Designing a helical minibinder against Smc

A helical surface that mixes greasy side chains with charged ones poses a chemical problem: a binder must cover the nonpolar parts without stranding polar groups away from water. Here that surface belongs to the chromosome partition protein Smc of Candidatus Ordinivivax streblomastigis, possibly a single domain of it, and the binder is a 65-residue chain with two helices joined by a loop.

Target sequence: MPQVKIESVKRKIEKEESLFLNDSTISEEVKDNYKSLDDSETSLRKKYVYLSQWNAKKNKMNSNIDKVVDITEIKTIFKELKTAIDNSDKKTTELIYKELEILKVYIETTEQRKLERYKNELLKQKELIEKRLAELDDTANL

Starting binder: SPEEDAEEAGEKYKKAIREFFKFQGNASDDEDEEEQLKKAQKLLKEIIKAARNLIKALYKLQASQ

Predicted starting complex, target first:
Amino acid sequence: MPQVKIESVKRKIEKEESLFLNDSTISEEVKDNYKSLDDSETSLRKKYVYLSQWNAKKNKMNSNIDKVVDITEIKTIFKELKTAIDNSDKKTTELIYKELEILKVYIETTEQRKLERYKNELLKQKELIEKRLAELDDTANL
Amino acid sequence: SPEEDAEEAGEKYKKAIREFFKFQGNASDDEDEEEQLKKAQKLLKEIIKAARNLIKALYKLQASQ
């Protein structure tokens, strides 16, 4: 198995470590084990595994929920709610603005997840096609 | 009153949002996938229902002004 370059390991840690340690769904035991790791290359690669497992768990949960989300229905209700709020006084708008923003972010991140999954599916298909073409070239040289 | 109704509908909308994102953040690997999906679907339906009720309450409030 090819190892990930240490520069990529360091970039992932820099980008994600704070978010991981602040995720309340992760047990303190797991966070403590992560924090006990030093700056050696071996320990940085273990941190990378922790973060990769965390990403995979989040992606799996979101991917499963995406199967039952009707994002079109959610977008429609968001637009209708925003219109009703915009026609309301500022006091009413301020009371629910945070929850409206949370729903907007959820819509945007859901659409981004679907796009990233589609892109990853295309990349897998490209790799498979390239492998099959290489196999055909080898056969043709008989 | 239309104002009190709008405040109540707003609180129910806030609660529905919080419950969905609390569920999303706390989902366990031990929980059966099918059960997780059913619960997620129920919570999403509650958001939609609460949002529709809030929309109705806001328009009634506007009509009363």
């Amino acid at each position: 198995m090819p190892q990930v370059k240490i520069e990529s390991v360091k970039r992932k840690i820099e980008k994600e470590e704070s978010l991981f340690l602040n995720d309340s769904t992760i047990s303190e035991e797991v966070k403590d084990n992560y924090k006990s790791l030093d700056d050696s290359e071996t320990s940085l690669r273990k941190k990378y595994v922790y973060l990769s497992q965390w990403n995979a768990k989040k992606n799996k949960m979101n991917s499963n929920i995406d199967k039952v989300v009707d994002i079109t229905e959610i977008k429609t209700i968001f637009k209708e709610l925003k219109t009703a709020i915009d026609n309301s006084d500022k006091k009413t708008t301020e009371l629910i603005y945070k929850e409206l923003e949370i729903l907007k972010v959820y819509i945007e991140t859901t659409e981004q997840r679907k796009l990233e999954r589609y892109k990853n599916e295309l990349l897998k298909q490209k790799e498979l096609i390239e492998k099959r073409l290489a196999e055909l070239d080898d056969t043709a040289n008989l | 009153s239309p104002e009190e109704d709008a405040e109540e509908a707003g609180e129910k909308y806030k609660k529905a949002i919080r419950e969905f994102f609390k569920f999303q953040g706390n989902a366990s690997d031990d929980e059966d996938e099918e059960e997780q999906l059913k619960k997620a679907q129920k919570l999403l339906k509650e958001i939609i229902k609460a949002a529709r009720n809030l929309i109705k309450a806001l328009y009634k409030l506007q009509a009363s002004q």

All structures and outcomes here are computed, with no affinity measurement behind them. Every substitution is in the binder. Each mutant is compared with the working design, initially the starting binder, and replaces it only if predicted to be better.

Is the Phe20→Arg, Ile48→Thr, Ala51→Ile mutant predicted to be a stronger binder? No, far weaker. It has no reliable pose, so only the old contacts offer clues. In the first helix, Phe20 lies against target Ile65 and Tyr106; in the second, Ile48 meets target Glu73 and Ala51 grazes target Ile77 and Leu81. Charge in place of a covered ring may be costly, though any of the three could be responsible.

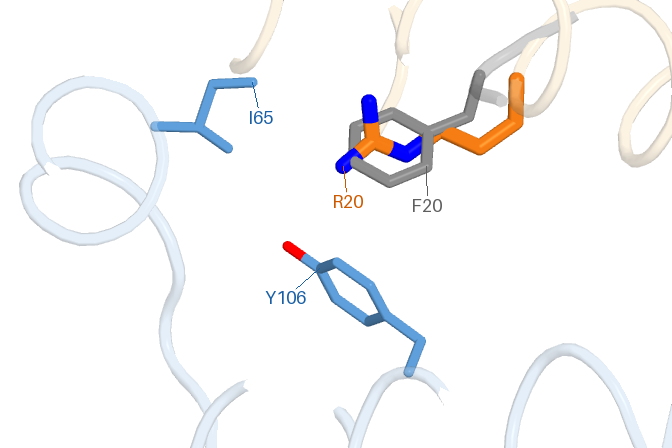
Phe20→Arg overlaid on the earlier pose near target Ile65 and Tyr106, with the old side chain gray, the new one orange and target residues blue. Throughout, dashed lines are the polar contacts of just the one model drawn; the text counts only contacts that most of the models share.

Is the Phe20→Met, Asn26→Lys, Ile55→Met mutant expected to bind less well than the working design? Yes, much less well, and its placement is uncertain. Loop residue Asn26 only brushes the target, but Ile55 nestles among target Ile77, Glu80, Leu81 and Ala84. Flexible methionines may fit less snugly than a ring and a branched side chain.

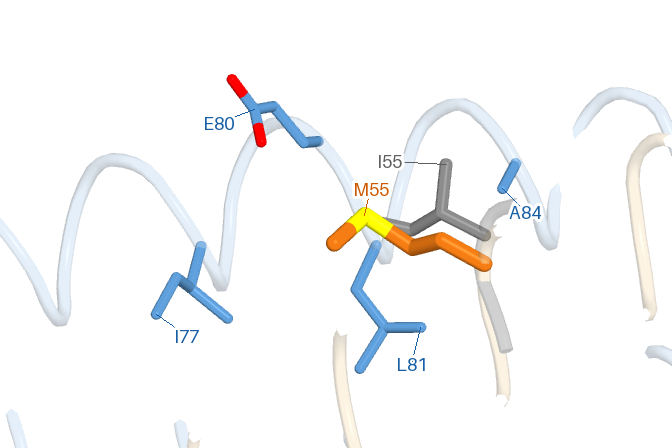
Ile55→Met with target Ile77, Glu80, Leu81 and Ala84.

Could Phe20→Tyr with Ile48→Val give a tighter predicted hold? No, a far looser one, with no dependable pose. These modest changes add a hydroxyl near target Ile65 and Tyr106 and remove a carbon near target Glu73. At least one site seems to demand a close fit.

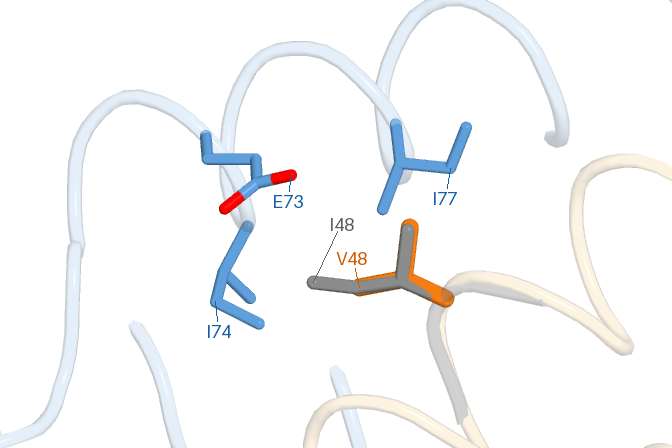
Ile48→Val overlaid on the earlier pose near target Glu73, Ile74 and Ile77.

Is the Tyr13→Phe, Gln24→Lys, Ser28→Gly mutant a stronger binder in the prediction? Yes, stronger. Position 13, in the first helix, gives up its contacts with target Glu99, including a backbone hydrogen bond, and settles among target Leu81, Ile96 and Leu100, which plausibly suit a ring without a hydroxyl. Lys24 keeps the hydrogen bond to target Asn62 and also reaches target Ile65 and Tyr106. Loop position 28 makes no steady contact either way. The credit cannot be divided, and all three substitutions enter the working design.

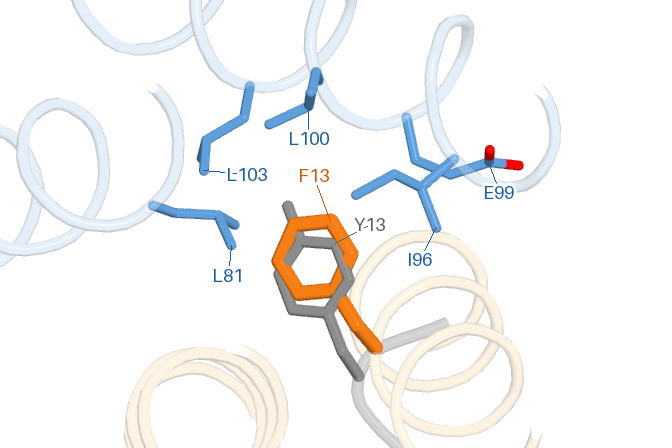
Tyr13→Phe with target Leu81, Ile96, Glu99, Leu100 and Leu103.

Is the Lys24→Gln, Asn26→Ser mutant predicted to bind less well? Yes, by a wide margin. Gln24 still hydrogen-bonds to target Asn62 but loses target Ile65 and Tyr106, while Ser26, like the asparagine, only skims target Thr25. This suggests that lysine's long hydrocarbon stem matters, although the loop change may contribute.

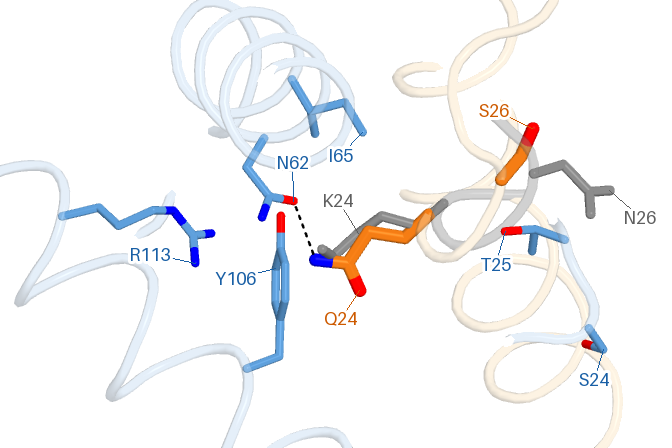
Lys24→Gln and Asn26→Ser with target Thr25, Asn62, Ile65 and Tyr106.

Could Ile17→Trp with Gln41→Val tighten the modelled hold? No, it becomes much looser. In the first helix, Trp17 keeps target Glu99 and Leu103 and adds Ile102 and Tyr106, but binder Phe13 loses target Ile96 and Leu100. In the second, position 41 touches target Val68 either way. The bulky indole may gain its contacts by unseating a neighbor.

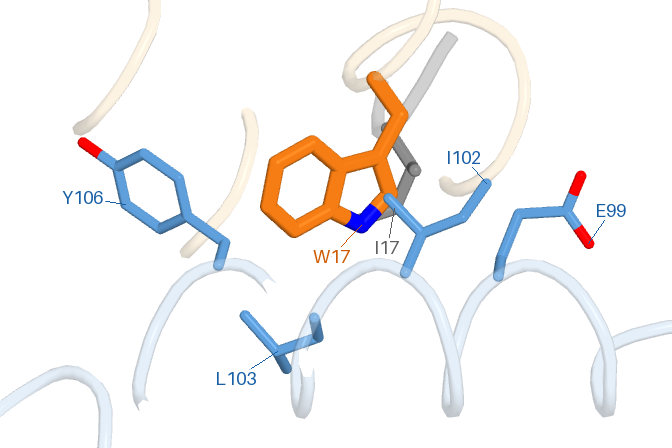
Ile17→Trp with target Glu99, Ile102, Leu103 and Tyr106.

Is the Ala6→Arg, Gly10→Arg, Phe13→Val mutant expected to be a stronger binder? No, much weaker. Two first-helix positions that hardly reached the target now engage it: Arg6 forms a salt bridge with target Asp89, and Arg10 hydrogen-bonds to target Thr92 and leans on Ile96. Val13, however, makes no steady contact. The new polar bonds probably cannot repay the loss of the ring, and the arginines may also crowd the interface.

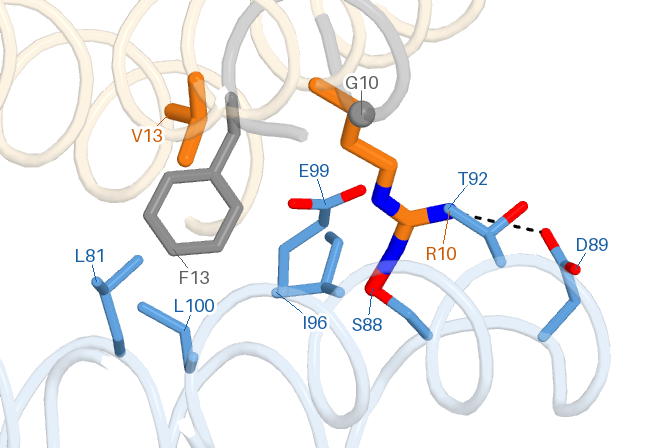
Phe13→Val and Gly10→Arg with target Leu81, Thr92, Ile96 and Leu100.

Does the Phe20→Tyr, Lys24→Gln mutant bind less well in the prediction? Yes, far less well, and no trustworthy pose emerges. Both original residues touch target Ile65 and Tyr106, so one patch is disturbed twice. Gln24 allowed a pose earlier, which casts suspicion on the tyrosine's hydroxyl.

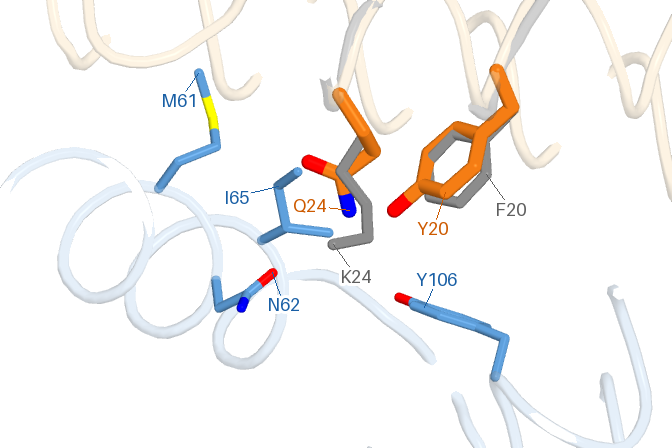
Lys24→Gln and Phe20→Tyr overlaid on the earlier pose near target Asn62, Ile65 and Tyr106.

Could Asp29→Phe with Glu31→Leu give a tighter computed hold? Yes, a tighter one. Loop position 29 trades its salt bridge with target Lys57 for a ring resting against target Thr25, Ile26 and Lys57, plus a backbone hydrogen bond to Thr25. Binder Phe23 also gains target Ile65, which binder Lys24 relinquishes. Position 31 has no steady contact before or after, so the ring is the likelier cause, perhaps because an exposed salt bridge is worth less than covered surface. Both substitutions join the working design.

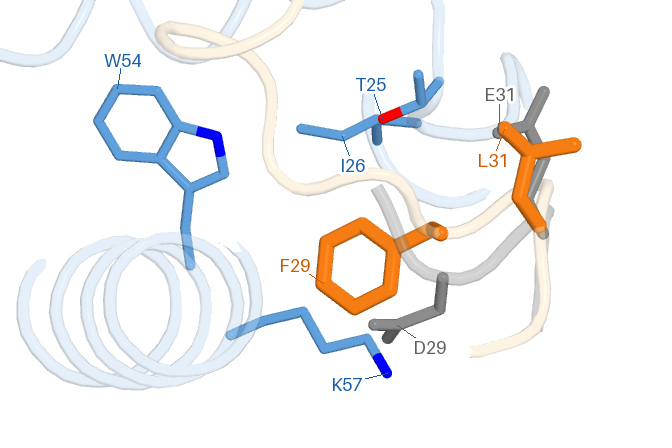
Asp29→Phe and Glu31→Leu near target Thr25, Ile26, Trp54 and Lys57, with the old binder overlaid on the new pose.

Is the Phe23→Arg, Gly25→Ala, Phe29→Tyr mutant predicted to be a stronger binder? No, far weaker. Late in the first helix, Arg23 abandons target Met61 and Ile65, and position 25 remains marginal. Tyr29 shifts to target Asp23, Trp54 and Lys58, hydrogen-bonding to that lysine. Lost nonpolar cover and a rearranged loop are both plausible causes.

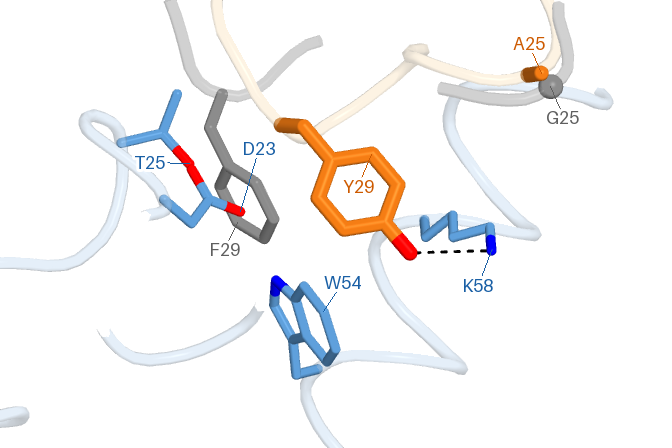
Phe29→Tyr and Gly25→Ala near target Asp23, Thr25, Trp54 and Lys58, with the old binder overlaid on the new pose.

Is the Lys14→Gln, Asp30→Leu mutant expected to bind less well? Yes, less well. First-helix Gln14 gains hydrogen bonds to target Glu99 and the backbone of Leu95, but removes a positive charge beside that glutamate. In the loop, Leu30 loses target Thr25, and the backbone bond from binder Phe29 to that threonine also disappears, as does the salt bridge from binder Glu7 to target Lys91. These losses apparently outweigh the gains.

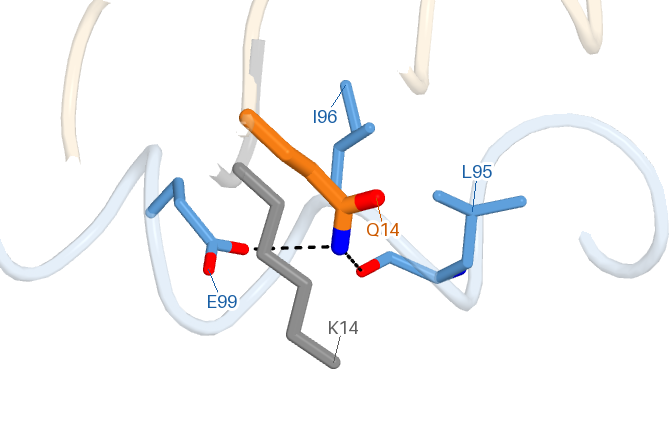
Lys14→Gln with target Leu95, Ile96 and Glu99.

Could Gln36→Val with Leu37→Met strengthen the predicted hold? No, it stays similar. In the second helix, Val36 keeps target Met61 and adds Ile65, while Met37 keeps target Asn64 and Val68 but swaps Ile65 for Lys67. The exchanges may simply balance, and the working design is unchanged.

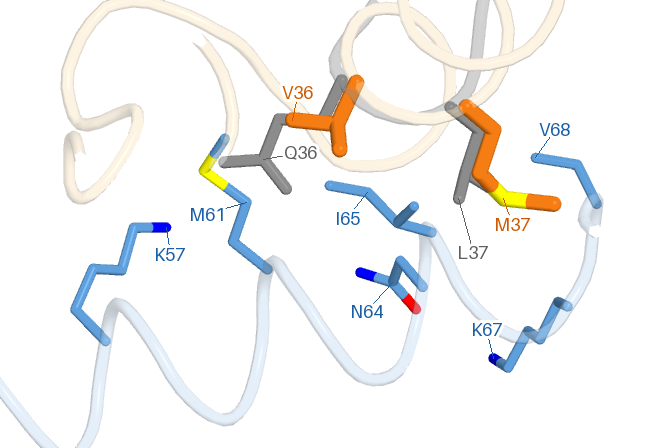
Leu37→Met and Gln36→Val with target Met61, Asn64, Ile65, Lys67 and Val68.

Is the Lys24→Tyr, Ala40→Val, Arg52→Glu mutant a stronger binder in the model? No, much weaker, with no credible pose. Tyrosine would relieve the like-charge pairing of binder Lys24 with target Arg113, but could upset its bonds to target Asn62. In the second helix, valine may crowd target Ile65, and glutamate would turn a salt bridge with target Glu73 into repulsion.

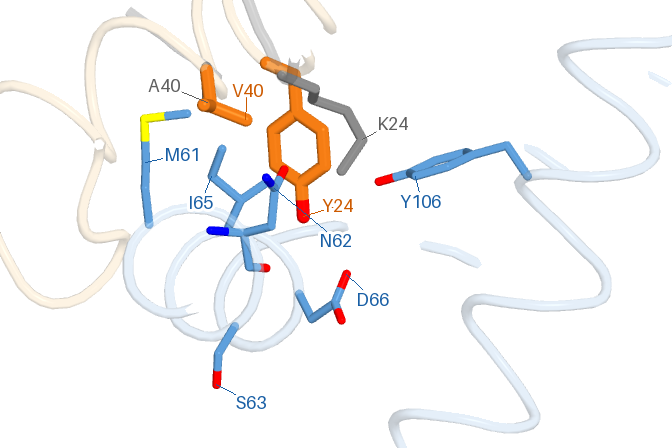
Lys24→Tyr and Ala40→Val overlaid on the earlier pose near target Asn62, Ile65 and Tyr106.

Is the Ile17→Val, Arg18→Lys, Asn26→His mutant predicted to bind less well? Yes, far less well. Val17 retains target Glu99 and Leu103, but neighboring Lys18 loses arginine's salt bridge to Glu99, and His26 lets go of target Asp23. Binder Phe23 also leaves target Met61 and Ile65. The damage seems spread along the interface.

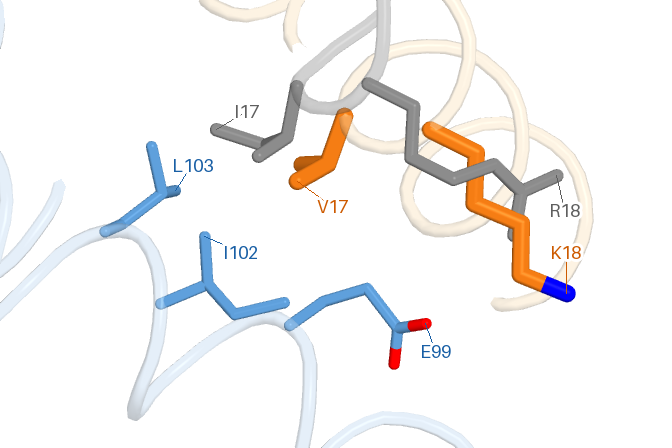
Ile17→Val and Arg18→Lys with target Glu99, Ile102 and Leu103.

Could Phe21→Met, Lys24→Glu and Phe29→Tyr give a tighter hold in the prediction? No, a looser one. First-helix Met21 keeps target Ile102 but loses Tyr106, and Glu24 forfeits the hydrogen bonds to target Asn62. Tyr29 leaves target Thr25 and Ile26 to lie along Lys57, Lys58 and Met61. Each sacrifices contacts, so none can be singled out.

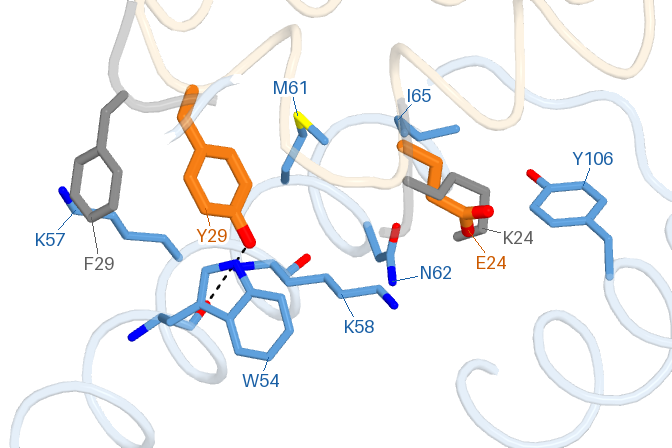
Phe29→Tyr and Lys24→Glu with target Lys57, Lys58, Met61, Asn62 and Tyr106.

Is the Phe23→Ile, Asn26→Lys mutant expected to be a stronger binder? No, far weaker. Ile23 loses target Met61 and Ile65, as arginine did, suggesting that ring shape matters beyond greasiness. Lys26 moves from target Asp23 to Thr25, and binder Phe29 loses its backbone bond to that threonine.

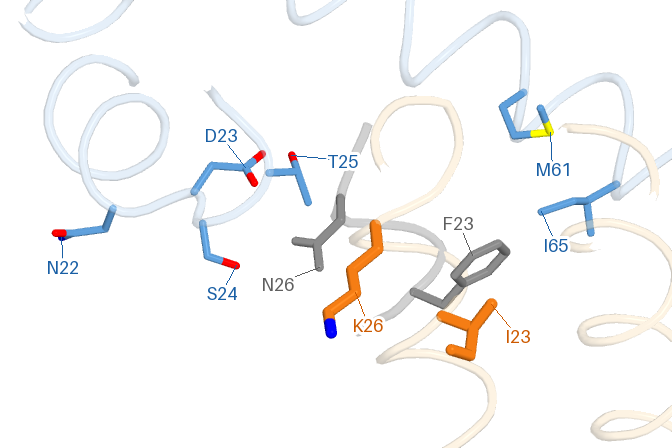
Asn26→Lys and Phe23→Ile with target Asp23, Thr25, Met61 and Ile65.

Does the Arg18→Lys, Asn26→Gln mutant bind less well in the model? Yes, much less well, and its pose is unresolved. The substitutions put at risk the salt bridge to target Glu99 and the loop contact with target Asp23, but those contacts do not readily explain so large a drop from such conservative changes.

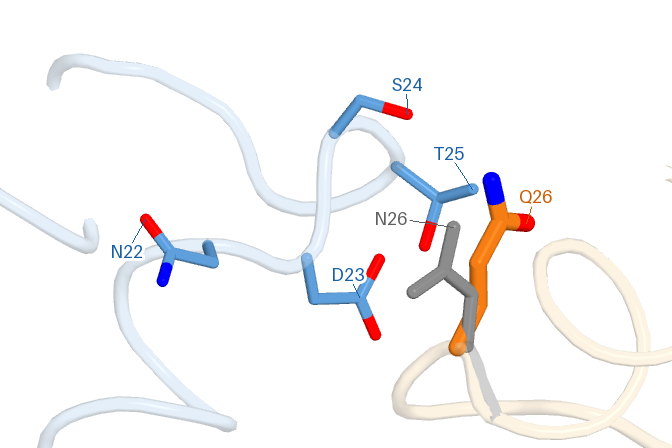
Asn26→Gln overlaid on the earlier pose near target Asn22, Asp23, Ser24 and Thr25.

Could Phe13→Lys, Leu44→Ala and Leu54→Ala tighten the predicted hold? No, it is far looser, with no convincing pose. Lysine would bring charge among target Leu81, Ile96 and Leu100, while the second-helix alanines would withdraw cover from target Val69 and Leu81. Losing three nonpolar side chains may also destabilize the binder's fold.

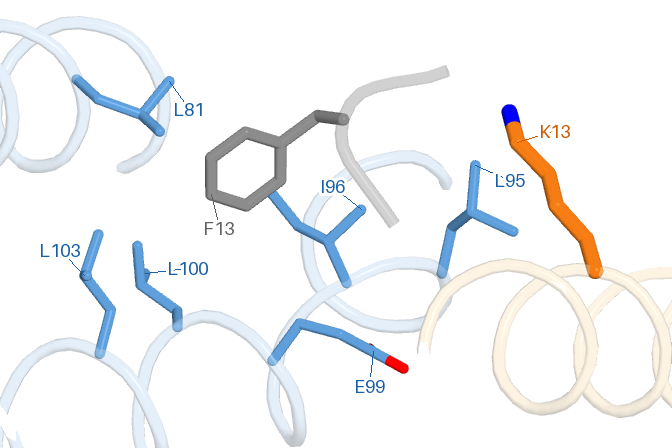
Phe13→Lys overlaid on the earlier pose near target Leu81, Ile96 and Leu100.

The best design overall carries Tyr13→Phe, Gln24→Lys, Ser28→Gly, Asp29→Phe and Glu31→Leu. It is predicted to bind far better than the starting binder, with a confidently modelled interface.

Final binder: SPEEDAEEAGEKFKKAIREFFKFKGNAGFDLDEEEQLKKAQKLLKEIIKAARNLIKALYKLQASQ

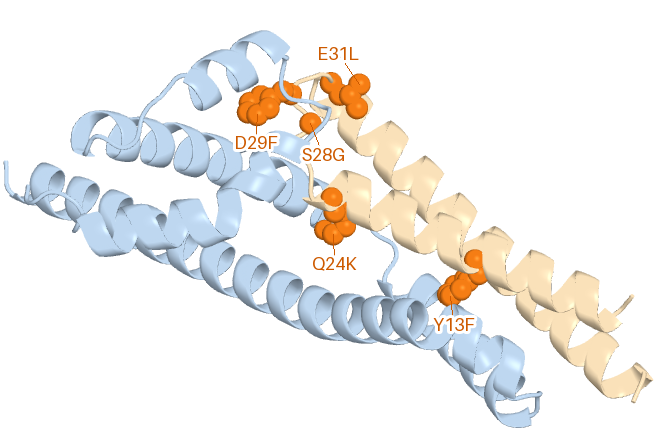
The final complex, with the target pale blue, the binder pale orange and side chains that differ from the start as orange spheres.

The predictions favor a broad, closely fitted nonpolar face, though grouped substitutions leave each position's share uncertain. The binder's phenylalanines carry much of it: 13 against target Leu81, Ile96 and Leu100; 20 and 21 at target Tyr106; 23 over target Met61 and Ile65; and 29 against target Thr25, Ile26 and Lys57. Binder Ile17, Leu44, Ile48, Leu54 and Ile55 supply aliphatic support, while positions 36 and 37 appear more tolerant.

Among polar residues, the predictions favor binder Arg18 and Arg52 opposite target Glu99 and Glu73, Lys24 at target Asn62, and Asn26 and Asp30 against the target's loop. They disfavor shrinking the phenylalanines or giving them a charge or hydroxyl, enlarging position 17, and adding contacts at the expense of those already well seated.